Mutating an antibody Fv against HlyU

The target was the transcriptional activator HlyU from Alphaproteobacteria, possibly a single domain of it. The site was a largely helical surface with an adjoining strand and loops. All structures and binding outcomes here were predicted by computation, and none came from an experiment.

Target sequence: MSLFAKLFGGKSKPDATPKPESKPELYAADFRIFVEPIKEANGYRVAARIEKDIDGVTKTHMMIRADTMSSEDDARVASLHKAQVFIDQMGDGIFG

Starting Fv: VH: QVQLVQSGAEVKKPGASVKVSCKASGYTSTNYTMHWVRQAPGQGLEWMGYIVIGSDTTKYAQNFQDRVTMTRDTSISTAYMELSRLRSDDTAVYYCARADYDENIDNYFRYWGQGTTVTVSS VL: DIVMSQSPSSLSASVGDRVTITCKSSQSLGYGLLPDSYLAWYQQKPGKSPKLLIYWASKLESGVPDRFSGSGSGTDFTLTISSLQPEDFATYYCQQNYKPWTFGQGTKLEIK

Co-folded model of the target and the binder:
């Protein structure tokens, strides 16, 4: 690895796509909740991606709700709470 | 349309077990849970537990935890509830109820079987 | 366990009356800023299985007449029938699905 790579810290060429560090919310027995409201013309749809490693395989559920909110912050709070309740109700059963 | 058809009425003695079946028909998604709810004569509804059809995951109400087993056979679209060590206060109508959880559904019971009467008497 | 308390236990009313049934939960049935509550209403006629009427406290299930409505949040919820019809004779149950599911004890509605 060259000095150039050290100085720029592996900051990839930002090929038009920002790479935000999406930190999941860890919840209960190793669930990871990625709060990801969906921007729409008139607000933000409540949504989250829920993951867990089971037997060496990453299982994923895409939680998308009909609810929309005018504020992104509100949609993020709602998305997290909905995901947490869903996990409490279903456990690993959310992965079908 | 989703339809749930349950097995017929049962008469059992105390100490026996009963296994009730619930067959789903119609166009069904694989993203659903089957819940079991019972209703003693003249009484309200009591949730017993669920099974996730796709994964065999179960959750039982605490007061049934040591006596109930829920299973399914996806090849014939059928869920089962077995209750063991029956006693007279287990006399009830037993319902299967399906909850779909894709889109905006939070495990509300949209589809119900017709009920299975189980009578426990000496 | 979340205890669901319905009131009244029974009532009699005439066709055309406005009817209100209440349901109280022992703890809040929701979080955060959303008014949606983990509460449903079911109708059960004698000898029949329950039928979903209302979910999320206020959303009308498809195929349910619009004379039925639900309202409330937190711990206090109501089911309203705006103009009672003969086919509305039934027992009504509220149900929470926030934590392992519990039902109210039921409200028996008698017509005439």
């Amino acid at each position: 690895m060259s000095l150039f790579a050290k100085l720029f810290g592996g900051k990839s060429k930002p090929d038009a796509t920002p790479k935000p560090e999406s930190k999941p919310e860890l919840y209960a027995a190793d669930f990871r909740i990625f709060v990801e409201p969906i921007k729409e013309a008139n607000g933000y749809r409540v949504a989250a991606r829920i993951e867990k490693d089971i037997d060496g395989v990453t299982k994923t559920h895409m939680m998308i709700r009909a609810d929309t909110m005018s504020s992104e912050d509100d949609a993020r709070v709602a998305s997290l709470h909905k995901a947490q309740v869903f996990i409490d109700q279903m456990g690993d059963g959310i992965f079908g | 349309q989703v339809q749930l058809v349950q097995s017929g009425a049962e008469v059992k003695k105390p100490g026996a077990s009963v296994k009730v079946s619930c067959k789903a028909s119609g166009y069904t998604s694989t993203n659903y849970t089957m819940h079991w709810v019972r209703q003693a004569p003249g009484q309200g509804l009591e949730w017993m537990g669920y099974i996730v059809i796709g994964s065999d995951t179960t959750k039982y109400a605490q007061n049934f935890q040591d006596r109930v087993t829920m299973t399914r056979d996806t090849s014939i679209s059928t869920a089962y509830m077995e209750l063991s060590r029956l006693r007279s206060d287990d006399t009830a109508v037993y319902y299967c109820a399906r909850a779909d959880y894709d889109e905006n559904i939070d495990n509300y019971f949209r589809y119900w079987g017709q009920g299975t009467t189980v009578t426990v008497s000496s | 366990d979340i205890v669901m308390s319905q009131s009244p236990s029974s009532l009699s009313a005439s066709v055309g009356d406005r009817v209100t049934i209440t349901c109280k939960s022992s703890q809040s049935l929701g979080y955060g800023l959303l008014p949606d509550s983990y509460l449903a209403w079911y109708q059960q006629k004698p000898g029949k299985s329950p039928k979903l009427l209302i979910y999320w406290a206020s959303k009308l299930e498809s195929g349910v007449p619009d004379r039925f409505s639900g309202s409330g949040s937190g711990t206090d919820f109501t089911l309203t029938i705006s103009s009672l019809q003969p086919e509305d004779f039934a027992t009504y149950y509220c149900q929470q699905n926030y934590k392992p599911w519990t039902f109210g004890q039921g409200t028996k509605l008698e017509i005439k």

Numbering ran sequentially along each chain, not by an antibody scheme. Binder residues are marked VH or VL, and unmarked residues belong to the target. At the start, VH covered F86, M90 and G93, while VH D106 formed salt bridges with R65 and K82. VL lay along the helix from D74 to Q89.

Step 1 changed Y to L at VH position 101, in CDR-H3. The tyrosine had rested against H61, F86 and M90 and hydrogen-bonded to the G93 backbone. The mutation was predicted to be beneficial, and the variant became the parent sequence. Leucine kept only the F86 contact, so the contacts did not explain the gain.

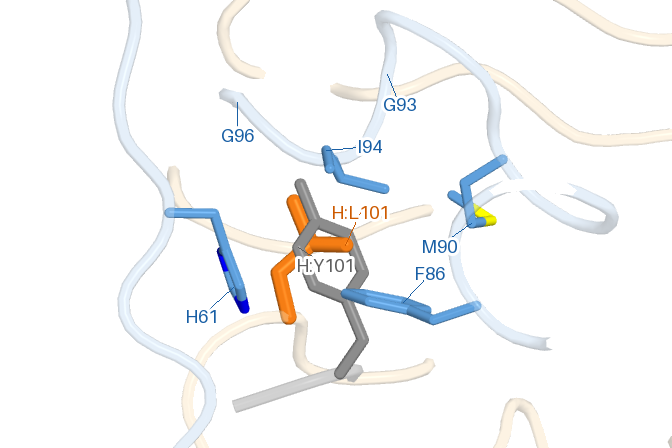
Y to L at VH position 101, with the old side chain gray, the new one orange, and target residues including H61, F86 and M90 blue. In every panel, a dashed line is a polar contact in that particular model; a bond that most other predictions lack is treated as absent in the text.

Step 2 made L to F at position 101 and N to E at 104 in VH, with Y to S at 31 and Y to F at 98 in VL. The old VH residues had touched F86, R65 and A66, and the tyrosines H81, V85 and Q89. The modelled interaction got weaker, and the variant was dropped. The pose shifted, both new VH residues only grazed the target, and VL S31 lost H81, probably being too short to cover the helix.

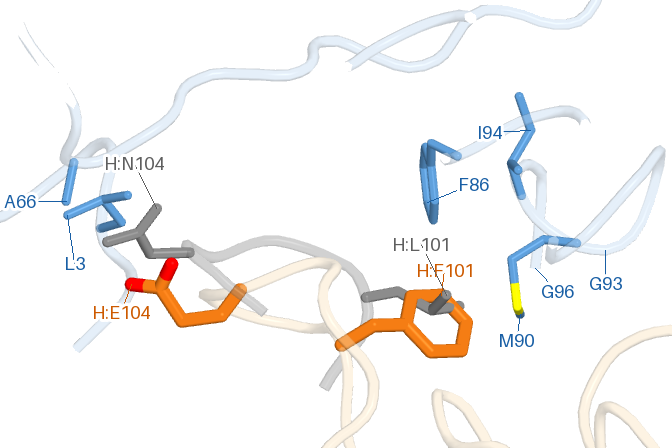
L to F at VH position 101 and N to E at 104, with target L3, A66, F86 and G93.

Step 3 combined T to N at VH position 33, L to Y at VH 101 and Y to L at VL 98. These sites had packed against M90, F86 and V85, respectively. The set was predicted to be strongly deleterious and was not kept. The new side chains retained those partners, but VH V52 lost G96 and VH T57 lost G93, suggesting a less favorable seating of CDR-H2.

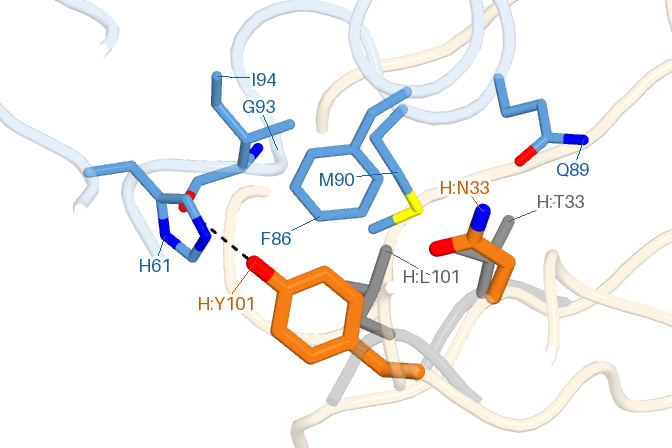
T to N at VH position 33 and L to Y at 101 near target F86 and M90, with the old binder laid onto the new pose.

Step 4 introduced D to E at VH position 102, N to G at VH 107 and L to S at VL 33. The aspartate had brushed I64, the asparagine had hydrogen-bonded to Q89, and the leucine had covered M69, D74 and V77. The modelled interaction became much weaker, so the parent sequence stood. None of the replacements held a steady contact, and shortening VH 107 and VL 33 plausibly loosened both ends of the helical site.

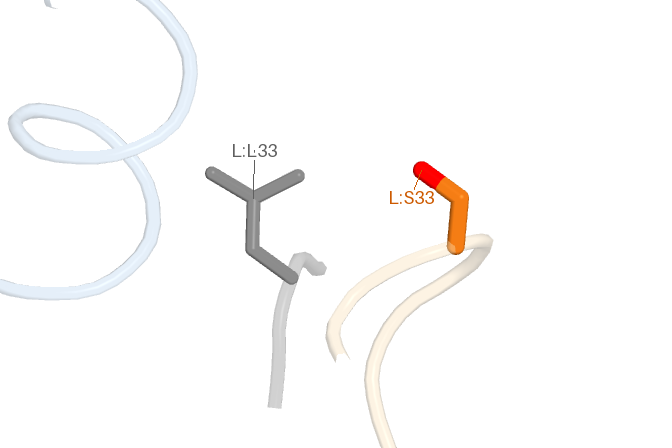
L to S at VL position 33, with the old binder laid onto the new pose and no target residue near enough to draw.

Step 5 made N to D at position 104 and I to N at 105 in VH, plus Y to F at 31 and G to F at 32 in VL. VH N104 had touched R65 and A66, and VL Y31 had touched H81; the others lacked steady partners. Predicted to be beneficial, all four were carried forward. VH D104 met L3, the VH N105 backbone bonded to R65, and VL F32 remained free. VL F31 spread across V77, A78 and H81, a patch that may suit a nonpolar ring, although no mutation was isolated.

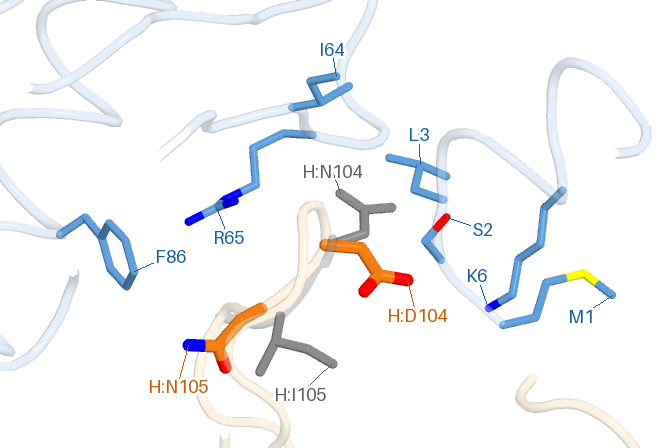
N to D at VH position 104 and I to N at 105 near target L3 and R65, with the old binder laid onto the new pose.

Step 6 tried N to S at position 31 and S to R at 55 in VH, with Y to T at 38 and Y to K at 98 in VL. The VH residues had skimmed the target around G96, while the tyrosines had lain against V85, with VL Y38 also reaching K82. The prediction was strongly deleterious, and the variant was discarded. No reliable pose emerged, so lost aromatic cover over V85 was only a possible cause.

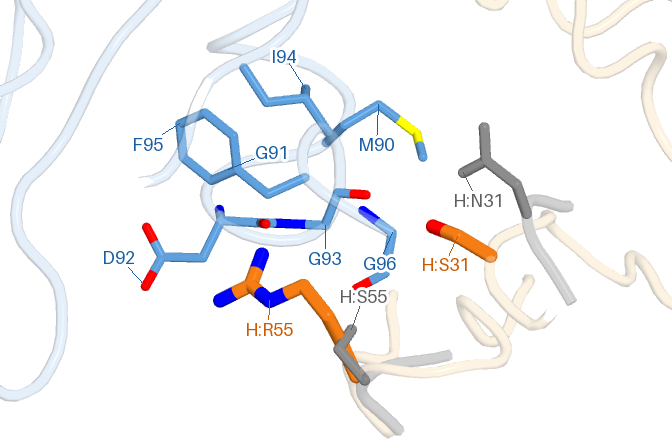
N to S at VH position 31 and S to R at 55 near target G93 and G96, with the variant laid onto the earlier pose.

Step 7 changed L to G at VH position 101, F to S at VL 31 and Y to L at VL framework position 55. The leucine had touched F86, the phenylalanine V77, A78 and H81, and the tyrosine nothing consistently. The modelled interaction weakened, leaving the parent sequence in place. Glycine lost F86 and serine only brushed H81, so reduced hydrophobic packing was the likely cost.

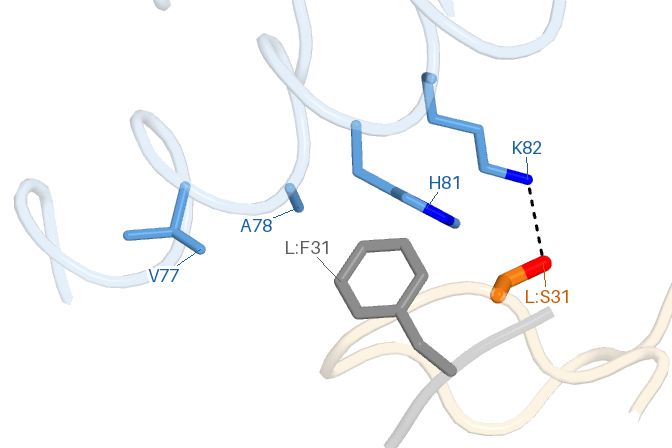
F to S at VL position 31, with target V77, A78, H81 and K82.

Step 8 brought S to F at position 29, L to Y at 101 and Y to F at 108 in VH, with L to P at VL 33. Only the leucines had held contacts, VH L101 with F86 and VL L33 with D74 and V77. The modelled interaction got stronger, giving a new parent sequence. VH Y101 covered M90 as well as F86, proline kept its predecessor's partners, and neither phenylalanine engaged. Elsewhere, VH Y50 and VH K59 gained hydrogen bonds to the target backbone. Proline may have steadied CDR-L1, but its share could not be separated.

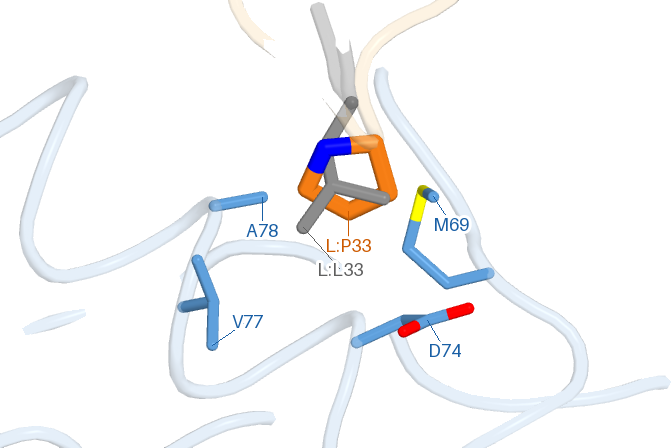
L to P at VL position 33, with target M69, D74, V77 and A78.

Step 9 made T to N at VH position 33, Y to L at VL 98 and P to L at VL 100. The threonine had touched M90 and the tyrosine V85 and Q89, while the proline had no steady partner. The set was predicted to be beneficial and was retained. VH N33 hydrogen-bonded to the M90 backbone, while both leucines made only glancing contact. VH Y50 moved its hydrogen bonds to the D88 and G91 backbones, and the VH D102 backbone engaged R65. This polar network may have supplied the gain. The parent sequence now held every mutation from step 3, so their value apparently depended on the surrounding sequence.

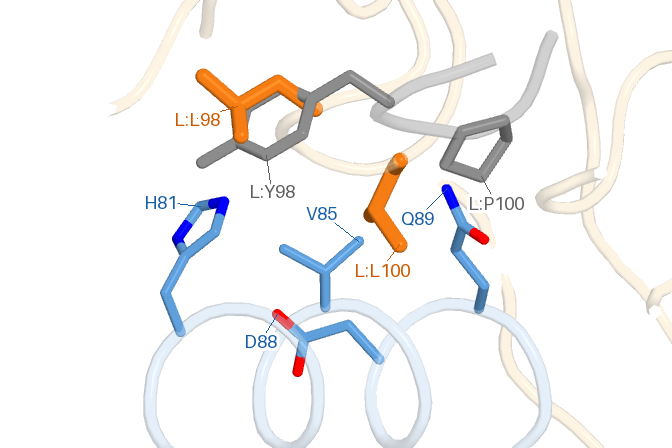
Y to L at VL position 98 and P to L at 100, with target H81, V85, D88 and Q89.

Step 10 combined E to D at position 103, D to L at 104 and D to Q at 106 in VH with P to L at VL 33. The acidic residues had respectively bonded to R65, grazed A66, and bridged R65 and K82; the proline had covered M69, D74 and A78. The combination was predicted to be deleterious and was set aside. Packing appeared at M63 and A66, but neutral VH Q106 could not keep the salt bridges, which probably mattered more.

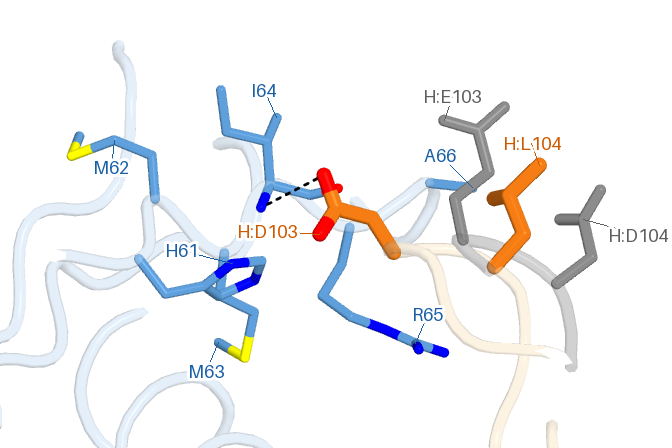
E to D at VH position 103 and D to L at 104, with target M63, I64, R65 and A66.

Step 11 made E to D at position 103 and N to F at 107 in VH, with Y to W at 38 and W to L at 101 in VL. The first three had hydrogen-bonded to R65, to Q89, and to H81 and K82, respectively, and VL W101 had leaned on Q89. A much weaker modelled interaction ruled the variant out. The new rings still packed against the helix but lacked those bonds, and VL L101 hardly reached Q89. Bulk seemed a poor substitute for polar pairing.

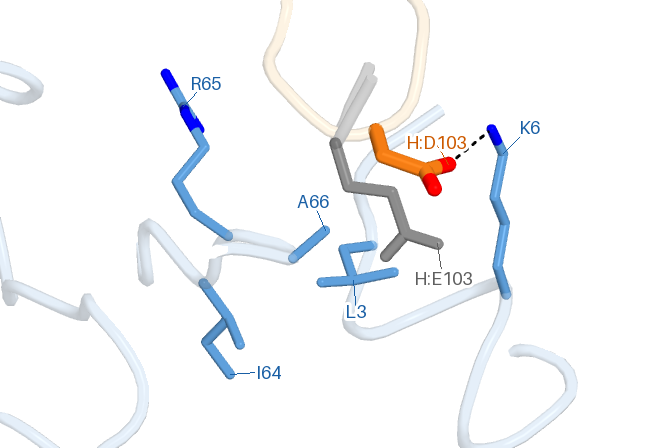
E to D at VH position 103, with target L3, I64, R65 and A66.

Step 12 introduced Y to F at position 50, Y to S at 101 and E to D at 103 in VH, plus L to F at VL 34. VH Y50 had bonded to D88 and G91, VH Y101 had covered R65, F86 and M90, and VH E103 had held R65. The leucine had sat among D67, M69, A78 and K82. This was predicted to be strongly deleterious and was rejected. Without a hydroxyl, VH F50 lost its bonds, while VH S101 kept only M90 and VL F34 left M69 and A78. Any of these losses could have contributed.

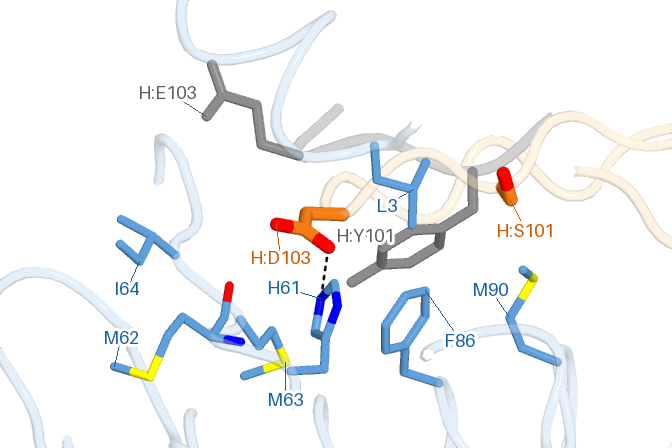
Y to S at VH position 101 and E to D at 103 near target H61, F86 and M90, with the old binder laid onto the new pose.

Step 13 tested only E to D at VH position 103, whose backbone had bonded to R65. The mutation was predicted to be neutral, and the parent sequence kept glutamate. The bond survived, as suited a contact made through the main chain. The declines in steps 10 to 12 therefore probably arose from the accompanying mutations.

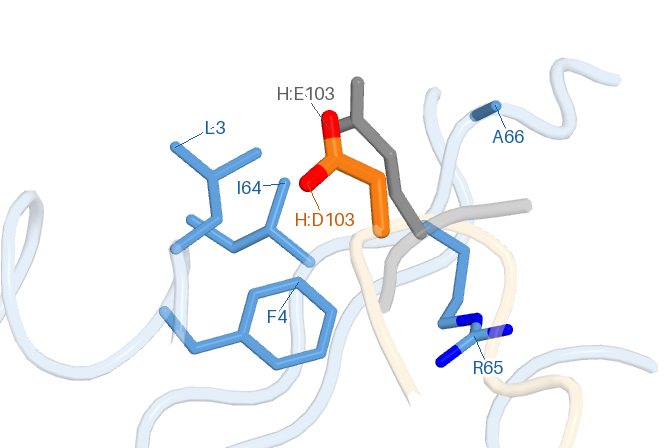
E to D at VH position 103, with target L3, F4, I64, R65 and A66.

Step 14 made S to N at VH position 55, with F to N at 31, L to Y at 34 and N to Q at 97 in VL. The serine had brushed D92, the phenylalanine had covered V77 and H81, the leucine had occupied the patch around M69 and A78, and the asparagine backbone had bonded to Q89. The modelled interaction weakened sharply, and nothing was carried forward. VH N55 gained a hydrogen bond to D92, and VL Y34 to R65 and D67, but VL N31 lost V77 and VL Y38 lost H81. The added bonds may not have repaid the costs of shedding water and disturbing the packing.

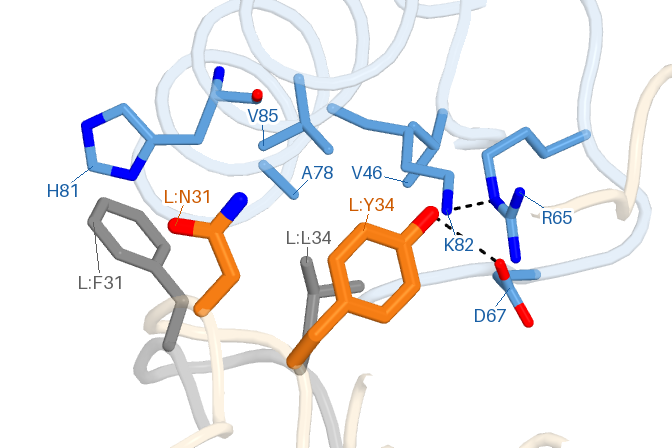
F to N at VL position 31 and L to Y at 34, with target R65, D67, A78 and H81.

Step 15 changed N to M at VH position 33, N to S at VH 107 and N to F at VL 97. The first asparagine had hydrogen-bonded to M90 and the others to Q89. With a strongly deleterious prediction, the parent sequence stayed. VL F97 preserved its backbone bond, but methionine merely packed against M90 and serine lost contact, suggesting that the VH amides had been useful anchors.

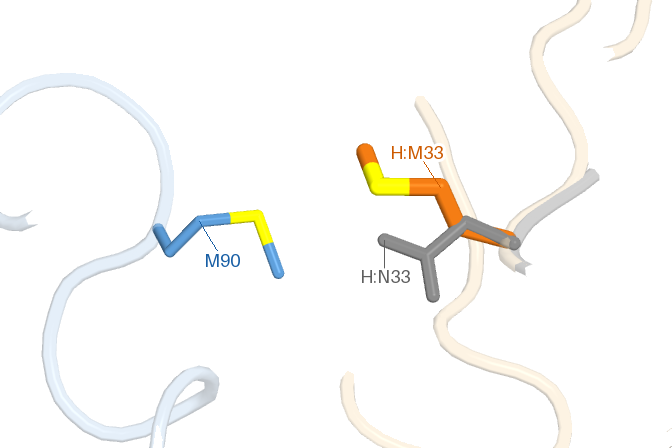
N to M at VH position 33 beside target M90, with the old binder laid onto the new pose.

Step 16 was a single mutation, P to W at VL position 33, where proline had nestled against M69, D74 and A78. The modelled interaction got much weaker, so proline remained. Tryptophan touched only V77, while VL Y38 lost H81 and VH Y50 lost its bond to D88. The large ring probably could not fit the same spot and disturbed the wider interface.

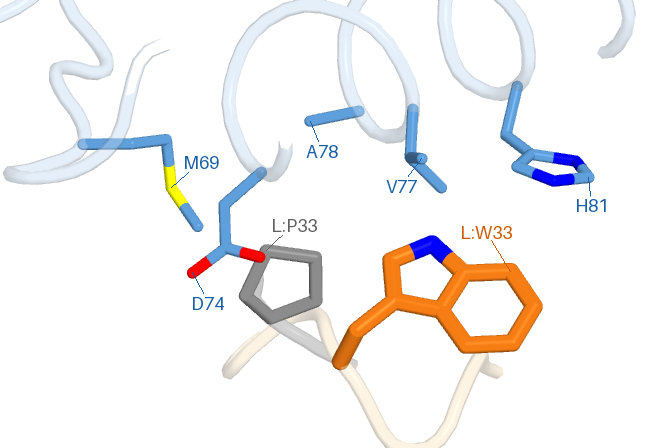
P to W at VL position 33, with target M69, D74, V77 and A78.

Step 17 paired Y to Q at VH position 101 with F to V at 32, P to L at 33 and W to M at 101 in VL. The tyrosine had engaged R65, F86 and M90, the phenylalanine had skimmed D74 and V77, the proline had touched M69, D74 and A78, and the tryptophan Q89. The set was predicted to be strongly deleterious and was dropped. Glutamine kept only M90, leucine settled on D74 and V77, and valine and methionine held nothing steadily. The loss of broad aromatic surfaces was a plausible cause.

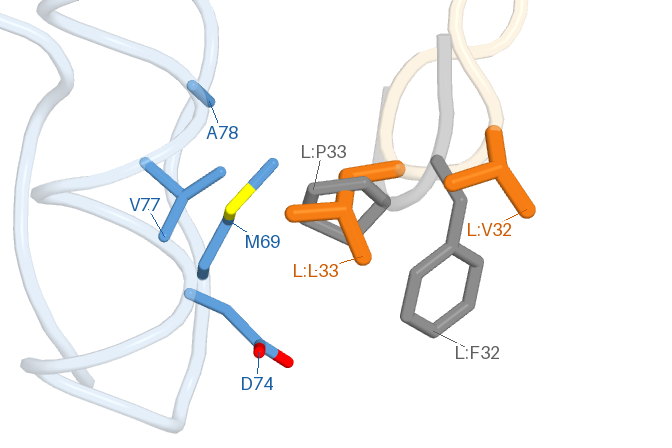
F to V at VL position 32 and P to L at 33, with target M69, D74, V77 and A78.

Step 18 made Y to F at position 101 and E to D at 103 in VH, with F to Y at 31 and Y to P at 38 in VL. Both VH residues had bonded to R65, VL F31 had covered V77 and H81, and VL Y38 had bonded to H81 and K82. The modelled interaction was weaker, and the parent sequence was unchanged. VH F101 retained F86 and M90 but lost R65, VL Y31 moved toward K82 and V85, and VL P38 had no steady partner. The missing tyrosine contacts likely contributed.

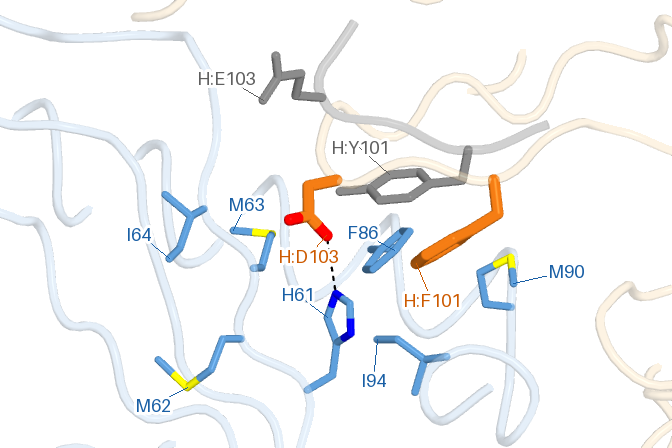
Y to F at VH position 101 and E to D at 103, with target H61, F86 and M90.

The best design came from step 9. Its modelled interaction was much stronger than that of the starting Fv, and its interface was predicted with confidence.

Final Fv: VH: QVQLVQSGAEVKKPGASVKVSCKASGYTFTNYNMHWVRQAPGQGLEWMGYIVIGSDTTKYAQNFQDRVTMTRDTSISTAYMELSRLRSDDTAVYYCARADYDEDNDNFFRYWGQGTTVTVSS VL: DIVMSQSPSSLSASVGDRVTITCKSSQSLGFFPLPDSYLAWYQQKPGKSPKLLIYWASKLESGVPDRFSGSGSGTDFTLTISSLQPEDFATYYCQQNLKLWTFGQGTKLEIK

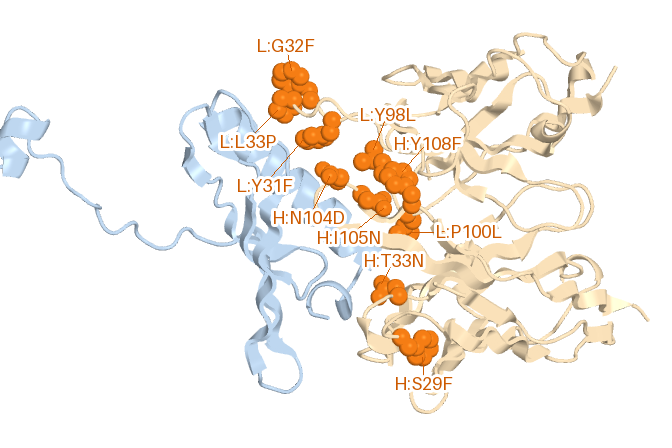
The final complex, with the target pale blue, the binder pale orange, and side chains that differ from the start as orange spheres.

The predictions favored snug nonpolar packing around M69, V77 and A78, supplied by VL F31, VL P33 and VL L34. Farther along the helix, they favored rings and amides: VL Y38 at H81 and K82, VL W101 and VH N107 at Q89, and VH N33 and VH Y50 bonding to the backbone from D88 to G91. An acidic VH D106 suited R65 and K82, and F86 was best met by leucine or tyrosine at VH 101, depending on context.

The clearest thing to avoid was tryptophan at VL 33, which was tested alone. Less certainly, because the mutations came in groups, the predictions also disfavored small or polar replacements for VL F31, larger rings at VL 34, loss of the charge at VH 106, and removal of the hydrogen-bonding tyrosines and asparagines.